# Nanobody mutations against an FHA domain-containing protein

The target is an FHA domain-containing protein from Gammaproteobacteria, possibly just one domain of it. The site consists mainly of beta strands, with a few loop residues.

Target sequence: MAKFSVYSIGRSAEVDVQLSDSTVSRSHAELLITADGKYYLSDCNSSAGTYVVKGATKTAIKQAYVEQLDSLCFGDYQVTLQQLLSKIEQGSKLAKQLEPSAKDELPSGPVHRDPSSGEIIGDK

Starting nanobody: QVQLVESGGGVVQTGDSLMLSCTVSGHTSGIKLSGWFRQTPRKQREFVAAITSAAGNTIYGNSVKGRFTVSRDNAKNMVYLRMNSLKPEDTAVYFCAVTRGGLDIELTPESIDYWGQGTQVTVSS

The predicted pose of the binder on its target:
Amino acid sequence: MAKFSVYSIGRSAEVDVQLSDSTVSRSHAELLITADGKYYLSDCNSSAGTYVVKGATKTAIKQAYVEQLDSLCFGDYQVTLQQLLSKIEQGSKLAKQLEPSAKDELPSGPVHRDPSSGEIIGDK
Amino acid sequence: QVQLVESGGGVVQTGDSLMLSCTVSGHTSGIKLSGWFRQTPRKQREFVAAITSAAGNTIYGNSVKGRFTVSRDNAKNMVYLRMNSLKPEDTAVYFCAVTRGGLDIELTPESIDYWGQGTQVTVSS
């Protein structure tokens, strides 16, 4: 069973990572942390674009794998991925630092918080 | 709160294609993931496919990867599952599922906040 983390990024109060810059769209971008520990950044058709900065080169992206030391721009808001991850950790629980070797987690049954797993649990 | 209504199930032959639809209505803000699970009578609900709400990234169960495609139409609040190259082993009740979930999403039934009623897909040999 694969686990992953997903973080919405934008100006809206409803996203996971709120950025307070007027060039940032309400729903600007999505950061996916894959089961094998990679960072996948996707632009959500933002008005001002999403960019990765490597050295002197600034590249507009739709979807790209990124690394912790990459600088990212959401519109005019610039932050490294490392800083963004640190901001997530401070403001909310960073679910799991990715563990690429995490064992497969096949569902064993319809599971609620009830410890008596032999009980019939309705899914509707 | 959130209501999910599946349609498109039926009886088909091995090798056929079928498309399931799910209408998502009600209080839909904050949904992070939409997708599909399936269940046979003696087994637990099995993850099939999901799509993220913001970017539309897709995730597939190993048994359906390469044969099934999940998609969505945000304007119509619809989630779809196109199933190609169907096998008798795909016979199941298919459930539309959504979660507002936390930041760490497991692809298990316990992570799902809302379920549809299910639609039967039967694949004859």
């Amino acid at each position: 069973m694969a686990k992953f983390s997903v973080y919405s990024i934008g100006r809206s109060a409803e996203v996971d990572v709120q950025l307070s810059d007027s060039t940032v769209s309400r729903s600007h971008a999505e950061l996916l942390i894959t089961a094998d520990g990679k960072y996948y950044l996707s632009d959500c058709n933002s008005s001002a674009g999403t960019y990765v900065v490597k050295g002197a080169t600034k590249t507009a992206i739709k979807q790209a794998y990124v690394e912790q030391l990459d600088s990212l721009c959401f519109g005019d808001y610039q932050v490294t991925l490392q800083q963004l991850l640190s901001k997530i950790e401070q403001g909310s629980k960073l679910a799991k630092q990715l563990e690429p070797s995490a064992k497969d987690e096949l569902p064993s049954g319809p599971v609620h918080r009830d410890p008596s797993s032999g009980e019939i649990i309705g899914d509707k | 709160q959130v209501q999910l209504v599946e349609s498109g199930g039926g009886v088909v032959q091995t090798g056929d294609s079928l498309m399931l639809s799910c209408t998502v209505s009600g209080h839909t803000s904050g949904i992070k993931l939409s997708g599909w699970f399936r269940q046979t009578p003696r087994k637990q609900r099995e993850f099939v496919a999901a799509i993220t709400s913001a970017a539309g990234n897709t995730i597939y169960g190993n048994s359906v990867k390469g044969r099934f495609t999940v998609s969505r139409d945000n304007a119509k609040n619809m989630v779809y599952l196109r199933m190609n190259s169907l096998k008798p082993e795909d016979t199941a009740v298919y459930f539309c599922a959504v979660t507002r979930g936390g930041l760490d999403i497991e692809l298990t039934p316990e992570s799902i906040d809302y379920w549809g009623q299910g639609t039967q897909v039967t694949v004859s040999s």

All structures and binding effects here are model predictions, so experiments might show something different. Numbering runs sequentially along each chain and follows no antibody scheme. Target residues are marked as such, and all others belong to the binder. Each variant is made from, and compared with, the baseline: the best design so far.

## Variant 1

Q: Would L to Y at position 33 and I to T at position 105 likely compromise the binder's hold?

A: Yes, the predicted hold weakens, and the baseline stays. L33 in CDR1 and I105 in CDR3 both rest against target F4, with which I105 also shares a backbone hydrogen bond. The variant has no reliable pose, but added hydroxyl groups may suit this hydrophobic patch poorly.

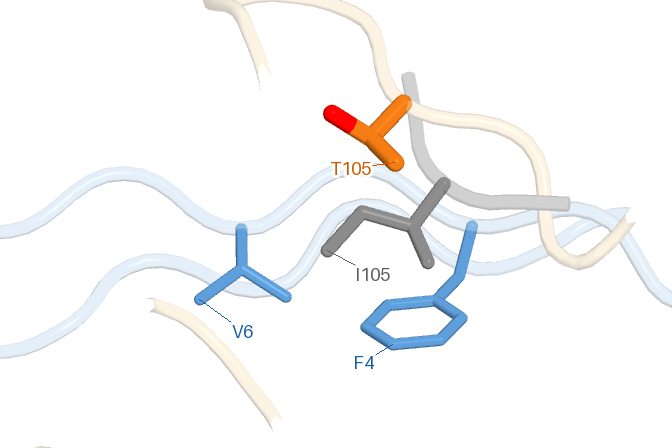
I to T at position 105 near target F4 and V6, with the old side chain gray, the new one orange and target residues blue. Dashes in these pictures mark polar contacts in a single prediction; some don't hold up in repeat predictions, and the text doesn't count them.

## Variant 2

Q: Does binding rise after L to F at position 33 and T to N at position 52?

A: No, predicted binding falls sharply, so neither is kept. In the baseline, L33 touches target F4, while T52 in CDR2 hydrogen-bonds to target E30. The variant cannot be placed confidently, and either larger side chain could be responsible.

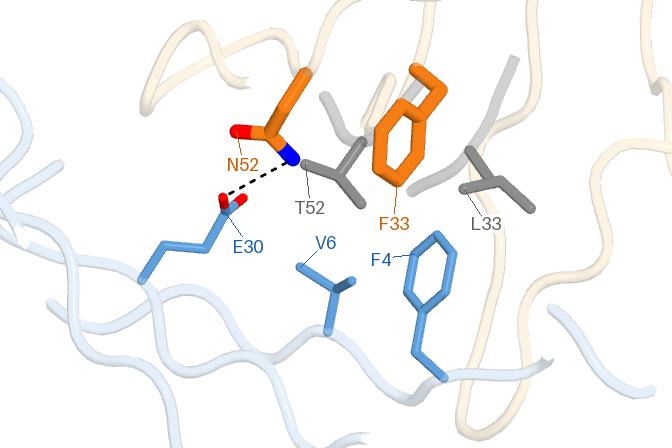
T to N at position 52 and L to F at position 33, with target F4, V6 and E30.

## Variant 3

Q: What is the binding consequence of T to N at position 52, N to T at position 57 and L to M at position 107?

A: Greatly reduced predicted binding, so the baseline stands. T52 and N57 hydrogen-bond to target E30, N57 also bonds to target S42, and L107 lies against target M1 and F4. No dependable pose emerges, perhaps because those hydrogen bonds need precise side-chain geometry.

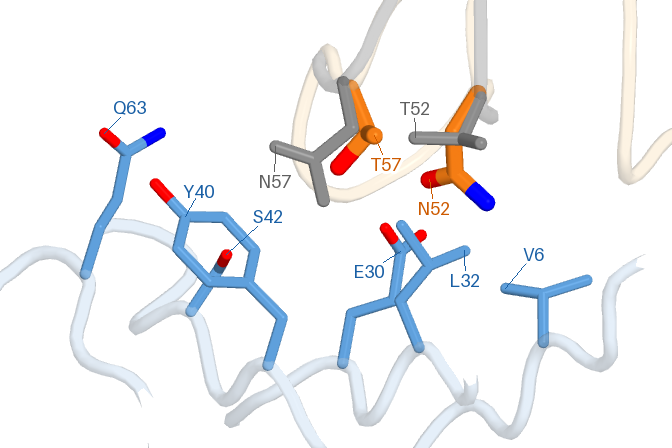
N to T at position 57 and T to N at position 52, laid onto the earlier pose near target E30, Y40 and S42.

## Variant 4

Q: Would K to R at position 32, L to V at position 103 and T to I at position 108 likely loosen the hold?

A: Unlikely; the predicted hold tightens greatly, and this becomes the baseline. R32 keeps the salt bridge to target D16 and adds a hydrogen bond to the backbone of target V6. V103 stays against target Y7, touches target D16, and trades a backbone hydrogen bond to target S5 for backbone pairing with target V6. I108 meets target M1, as threonine does.

As the pose shifts, L107 pairs with the backbone of target A2 and N57 reaches target L32. Valine favors extended backbones and may help CDR3 lie along the target strand, though no mutation is tested alone.

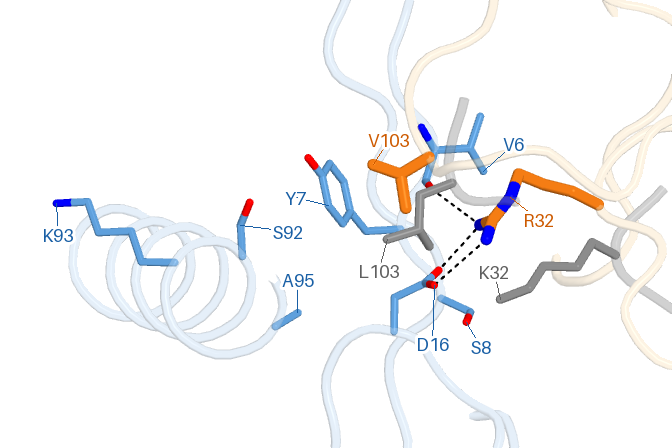
L to V at position 103 and K to R at position 32, with target V6, Y7 and D16.

## Variant 5

Q: Does binding increase with N to S at position 57, I to P at position 105 and E to H at position 106?

A: No, computed binding drops steeply, and all three are discarded. With no trustworthy pose, only the old contacts offer clues. Proline lacks the amide hydrogen that I105 may use to pair with target F4. Serine may be too short to bridge target E30 and S42, and histidine removes a negative charge beside target K3.

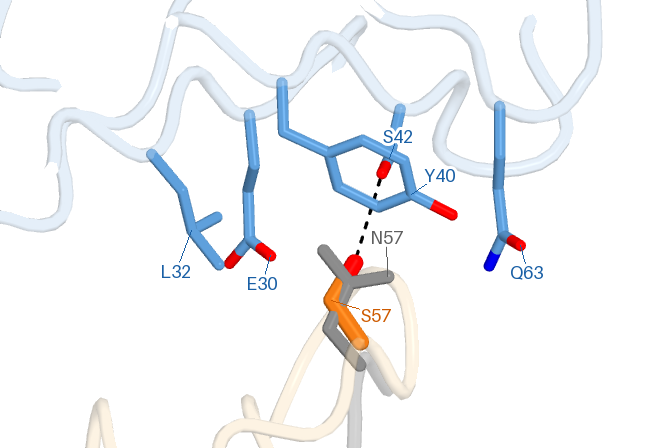
N to S at position 57, with target E30, L32, Y40 and S42.

## Variant 6

Q: How do L to F at position 33, E to S at position 106 and L to A at position 107 affect binding?

A: Predicted binding is much reduced, and none is kept. F33 meets target F4 more fully and S106 still touches target K3, but A107 loses both packing against target F4 and backbone pairing with target A2. In the shifted pose, V103 no longer pairs with target V6 and N57 leaves target L32. New R32 hydrogen bonds to target S8 and E14 apparently cannot compensate.

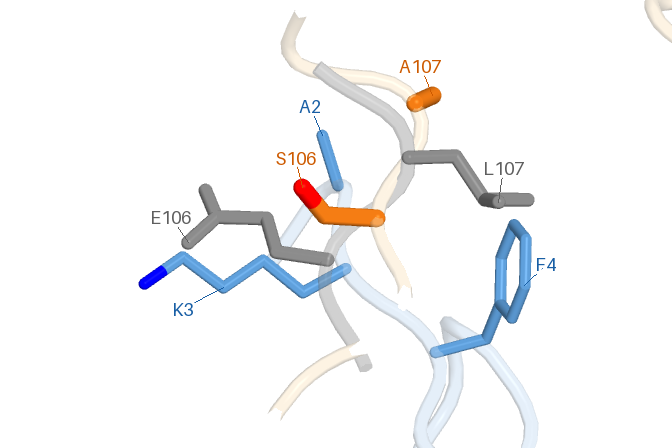
E to S at position 106 and L to A at position 107 near target A2, K3 and F4, with the old binder laid onto the new pose.

## Variant 7

Q: Would A to G at position 55, V to L at position 103 and I to T at position 108 likely weaken the hold?

A: Yes, severely in the prediction, so the baseline remains. Two mutations restore starting residues beside target Y7 and M1, while glycine removes a methyl group next to target E30. The pose is uncertain, and the reversions cannot be separated from a possibly floppier CDR2.

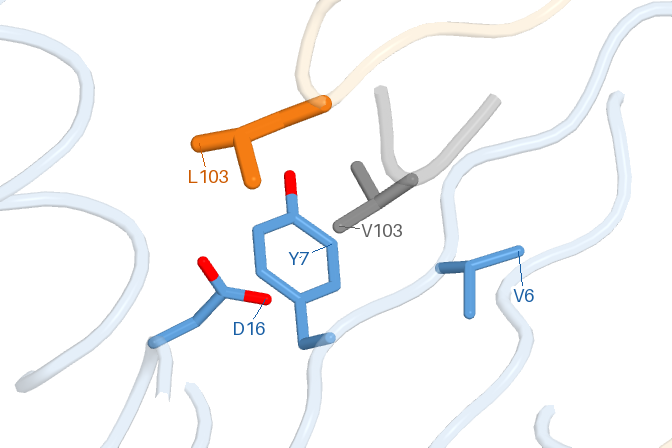
V to L at position 103, with target V6, Y7 and D16.

## Variant 8

Q: Does binding rise after T to S at position 52 and D to E at position 113?

A: No, modelled binding falls a long way, and both are dropped. T52 touches target V6 and hydrogen-bonds to target E30, whereas D113 has no lasting target contact. The variant finds no reliable pose. Serine retains the hydroxyl, so threonine's methyl may matter, though position 113 could act indirectly.

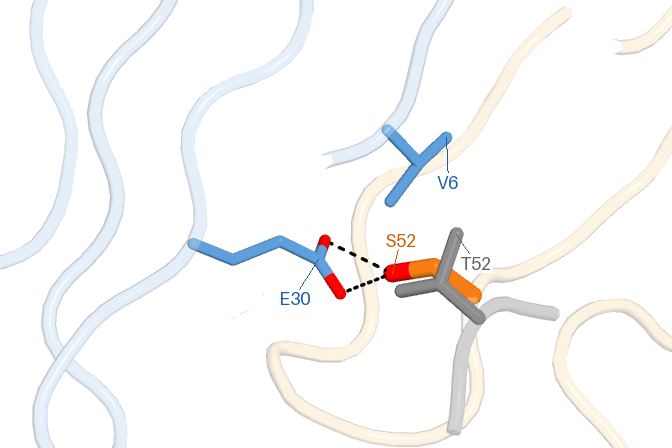
T to S at position 52, with target V6 and E30.

## Variant 9

Q: What happens to binding with D to N at position 104 and L to W at position 107?

A: It is predicted to weaken greatly, leaving the baseline unchanged. The binder adopts a different pose, where position 104 exchanges its hydrogen bond to target S5 for a backbone-mediated one to target Y7. W107 still touches target F4 but loses the pairing with target A2, possibly because its bulk displaces the loop.

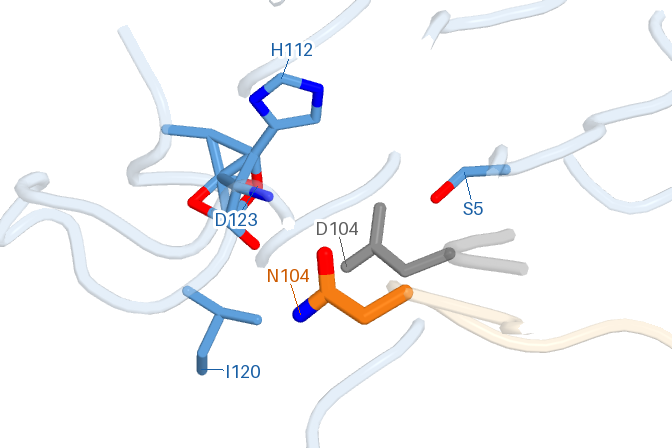
D to N at position 104 near target S5, H112, I120 and D123, with the old binder laid onto the new pose.

## Variant 10

Q: Would L to V at position 33 and E to D at position 106 likely compromise the hold?

A: Unlikely; the hold is predicted to tighten, and both enter the baseline. V33 settles against target F4, which L33 only grazes. D106 preserves the negative charge and the contact with target K3. The pose shifts, bringing R32 and I105 against target V6, so the shorter side chains may permit a closer fit.

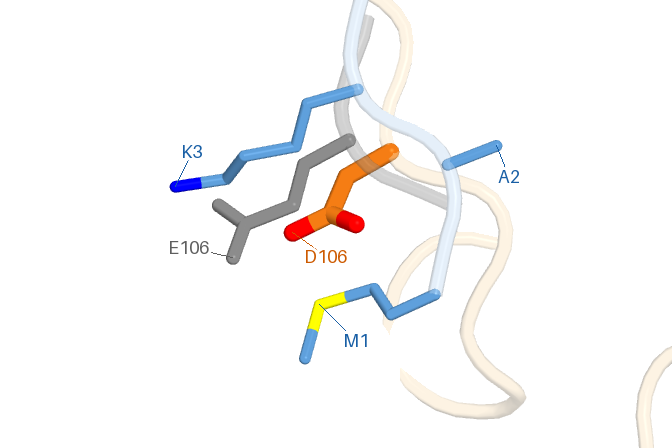
E to D at position 106, with target M1, A2 and K3.

## Variant 11

Q: Does binding increase after A to H at position 55 and N to Q at position 57?

A: No, predicted binding falls heavily, and neither carries forward. A55 sits against target E30, while N57 bonds to target E30 and S42 and touches target L32 and Y40. Larger residues may crowd this cluster, although there is no convincing pose to confirm it.

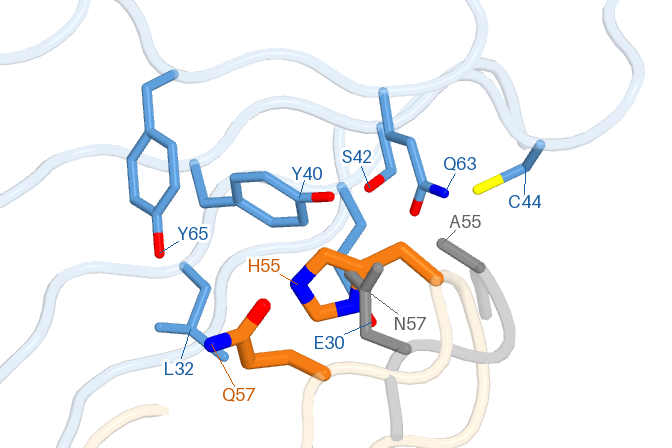
N to Q at position 57 and A to H at position 55, with target E30, L32, Y40 and S42.

## Variant 12

Q: What is the binding consequence of S to T at position 53 and L to A at position 107?

A: Much weaker computed binding, so the baseline stays. Either residue at 53 merely brushes target E30. A107 loses leucine's contacts with target A2 and F4, and the binder docks differently. Together with variant 6, this suggests that alanine is too small to anchor this part of CDR3.

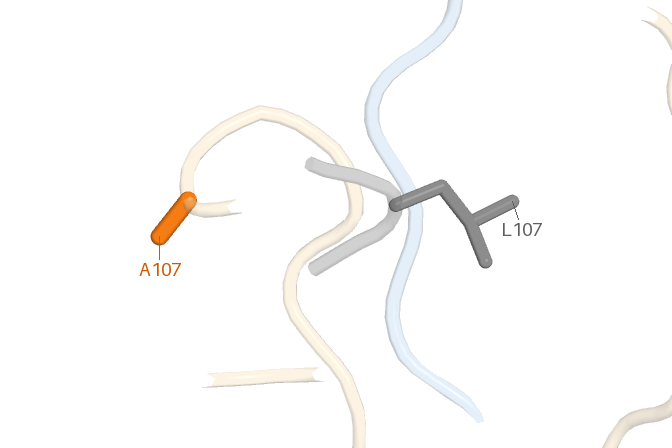
L to A at position 107, with the old binder laid onto the new pose and no target residue near enough to draw.

## Variant 13

Q: Would A to T at position 54, A to S at position 55 and D to Q at position 104 likely loosen the hold?

A: Yes, the modelled hold is far weaker, and none is retained. S55 still hydrogen-bonds to target E30, but T54 gives up alanine's backbone hydrogen bond and close packing there. Q104 loses the bond to target S5, and R32 slips off target V6 as the pose shifts. Extra bulk may be hard to accommodate in either loop.

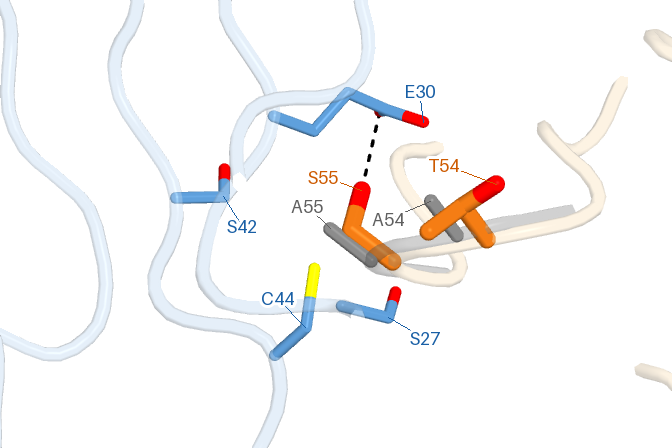
A to S at position 55 and A to T at position 54, with target S27, E30, S42 and C44.

## Variant 14

Q: Does binding rise after S to R at position 53 and R to Q at position 100?

A: Yes, predicted binding rises, making this the baseline. The pose shifts, yet position 53 still only skims target E30, and position 100 has no persistent target contact before or after. The contacts do not explain the gain.

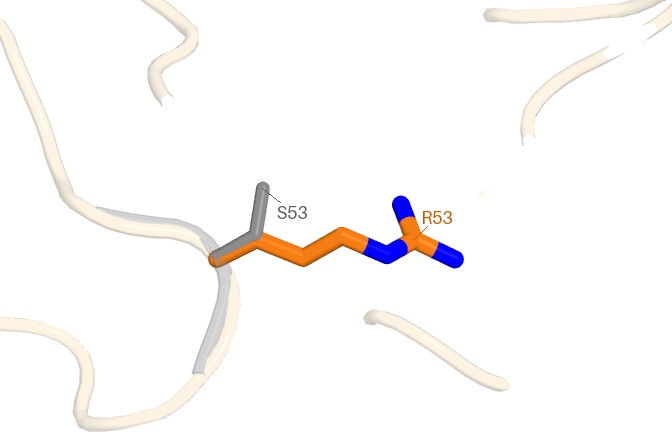
S to R at position 53, with no target residue near enough to draw.

## Variant 15

Q: How do V to Y at position 33 and G to S at position 102 affect binding?

A: Predicted binding is greatly reduced, and both are rejected. Y33 loses valine's contact with target F4, and R32 no longer rests on target V6 in the shifted pose. Neither residue at 102 engages the target steadily. Tyrosine may be too bulky, though replacing glycine could also restrict CDR3.

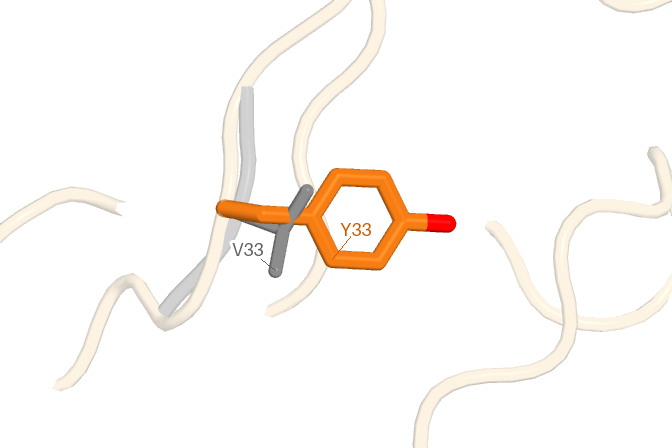
V to Y at position 33, with the old binder laid onto the new pose and no target residue close enough to show.

## The final design

Variant 14 is the best overall, with a confident modelled interface and far better predicted binding than the start. It carries the new residues R32, V33, R53, Q100, V103, D106 and I108.

Final sequence: QVQLVESGGGVVQTGDSLMLSCTVSGHTSGIRVSGWFRQTPRKQREFVAAITRAAGNTIYGNSVKGRFTVSRDNAKNMVYLRMNSLKPEDTAVYFCAVTQGGVDIDLIPESIDYWGQGTQVTVSS

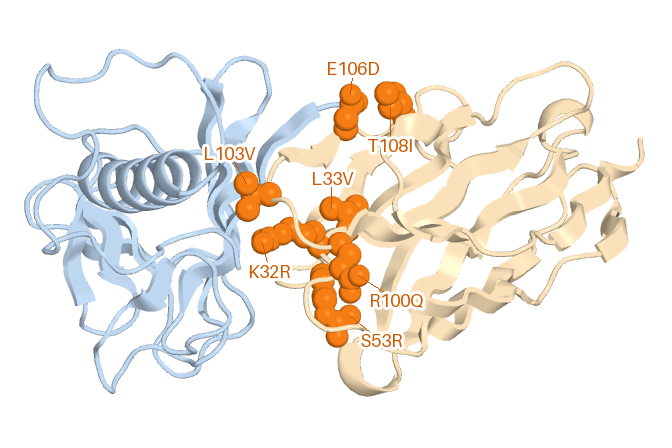
The final complex, with the target pale blue, the binder pale orange and side chains that differ from the start as orange spheres.

## What this target wants

The predictions favor a CDR3 that pairs along the target backbone: V103 with target V6, I105 with target F4, and L107 with target A2. Branched aliphatic side chains suit these positions. Between them, D104 hydrogen-bonds to target S5 and D106 lies against target K3.

Elsewhere they favor compact hydrophobic residues, V33 and I59, against target F4, and a positive R32 beside target D16. Around target E30, they prefer small alanines at 54 and 55, with T52 and N57 supplying hydrogen bonds.

They disfavor aromatics at 33, proline at 105, and replacements for T52, N57 or L107. Because every variant combines mutations, these preferences for individual positions remain inferences.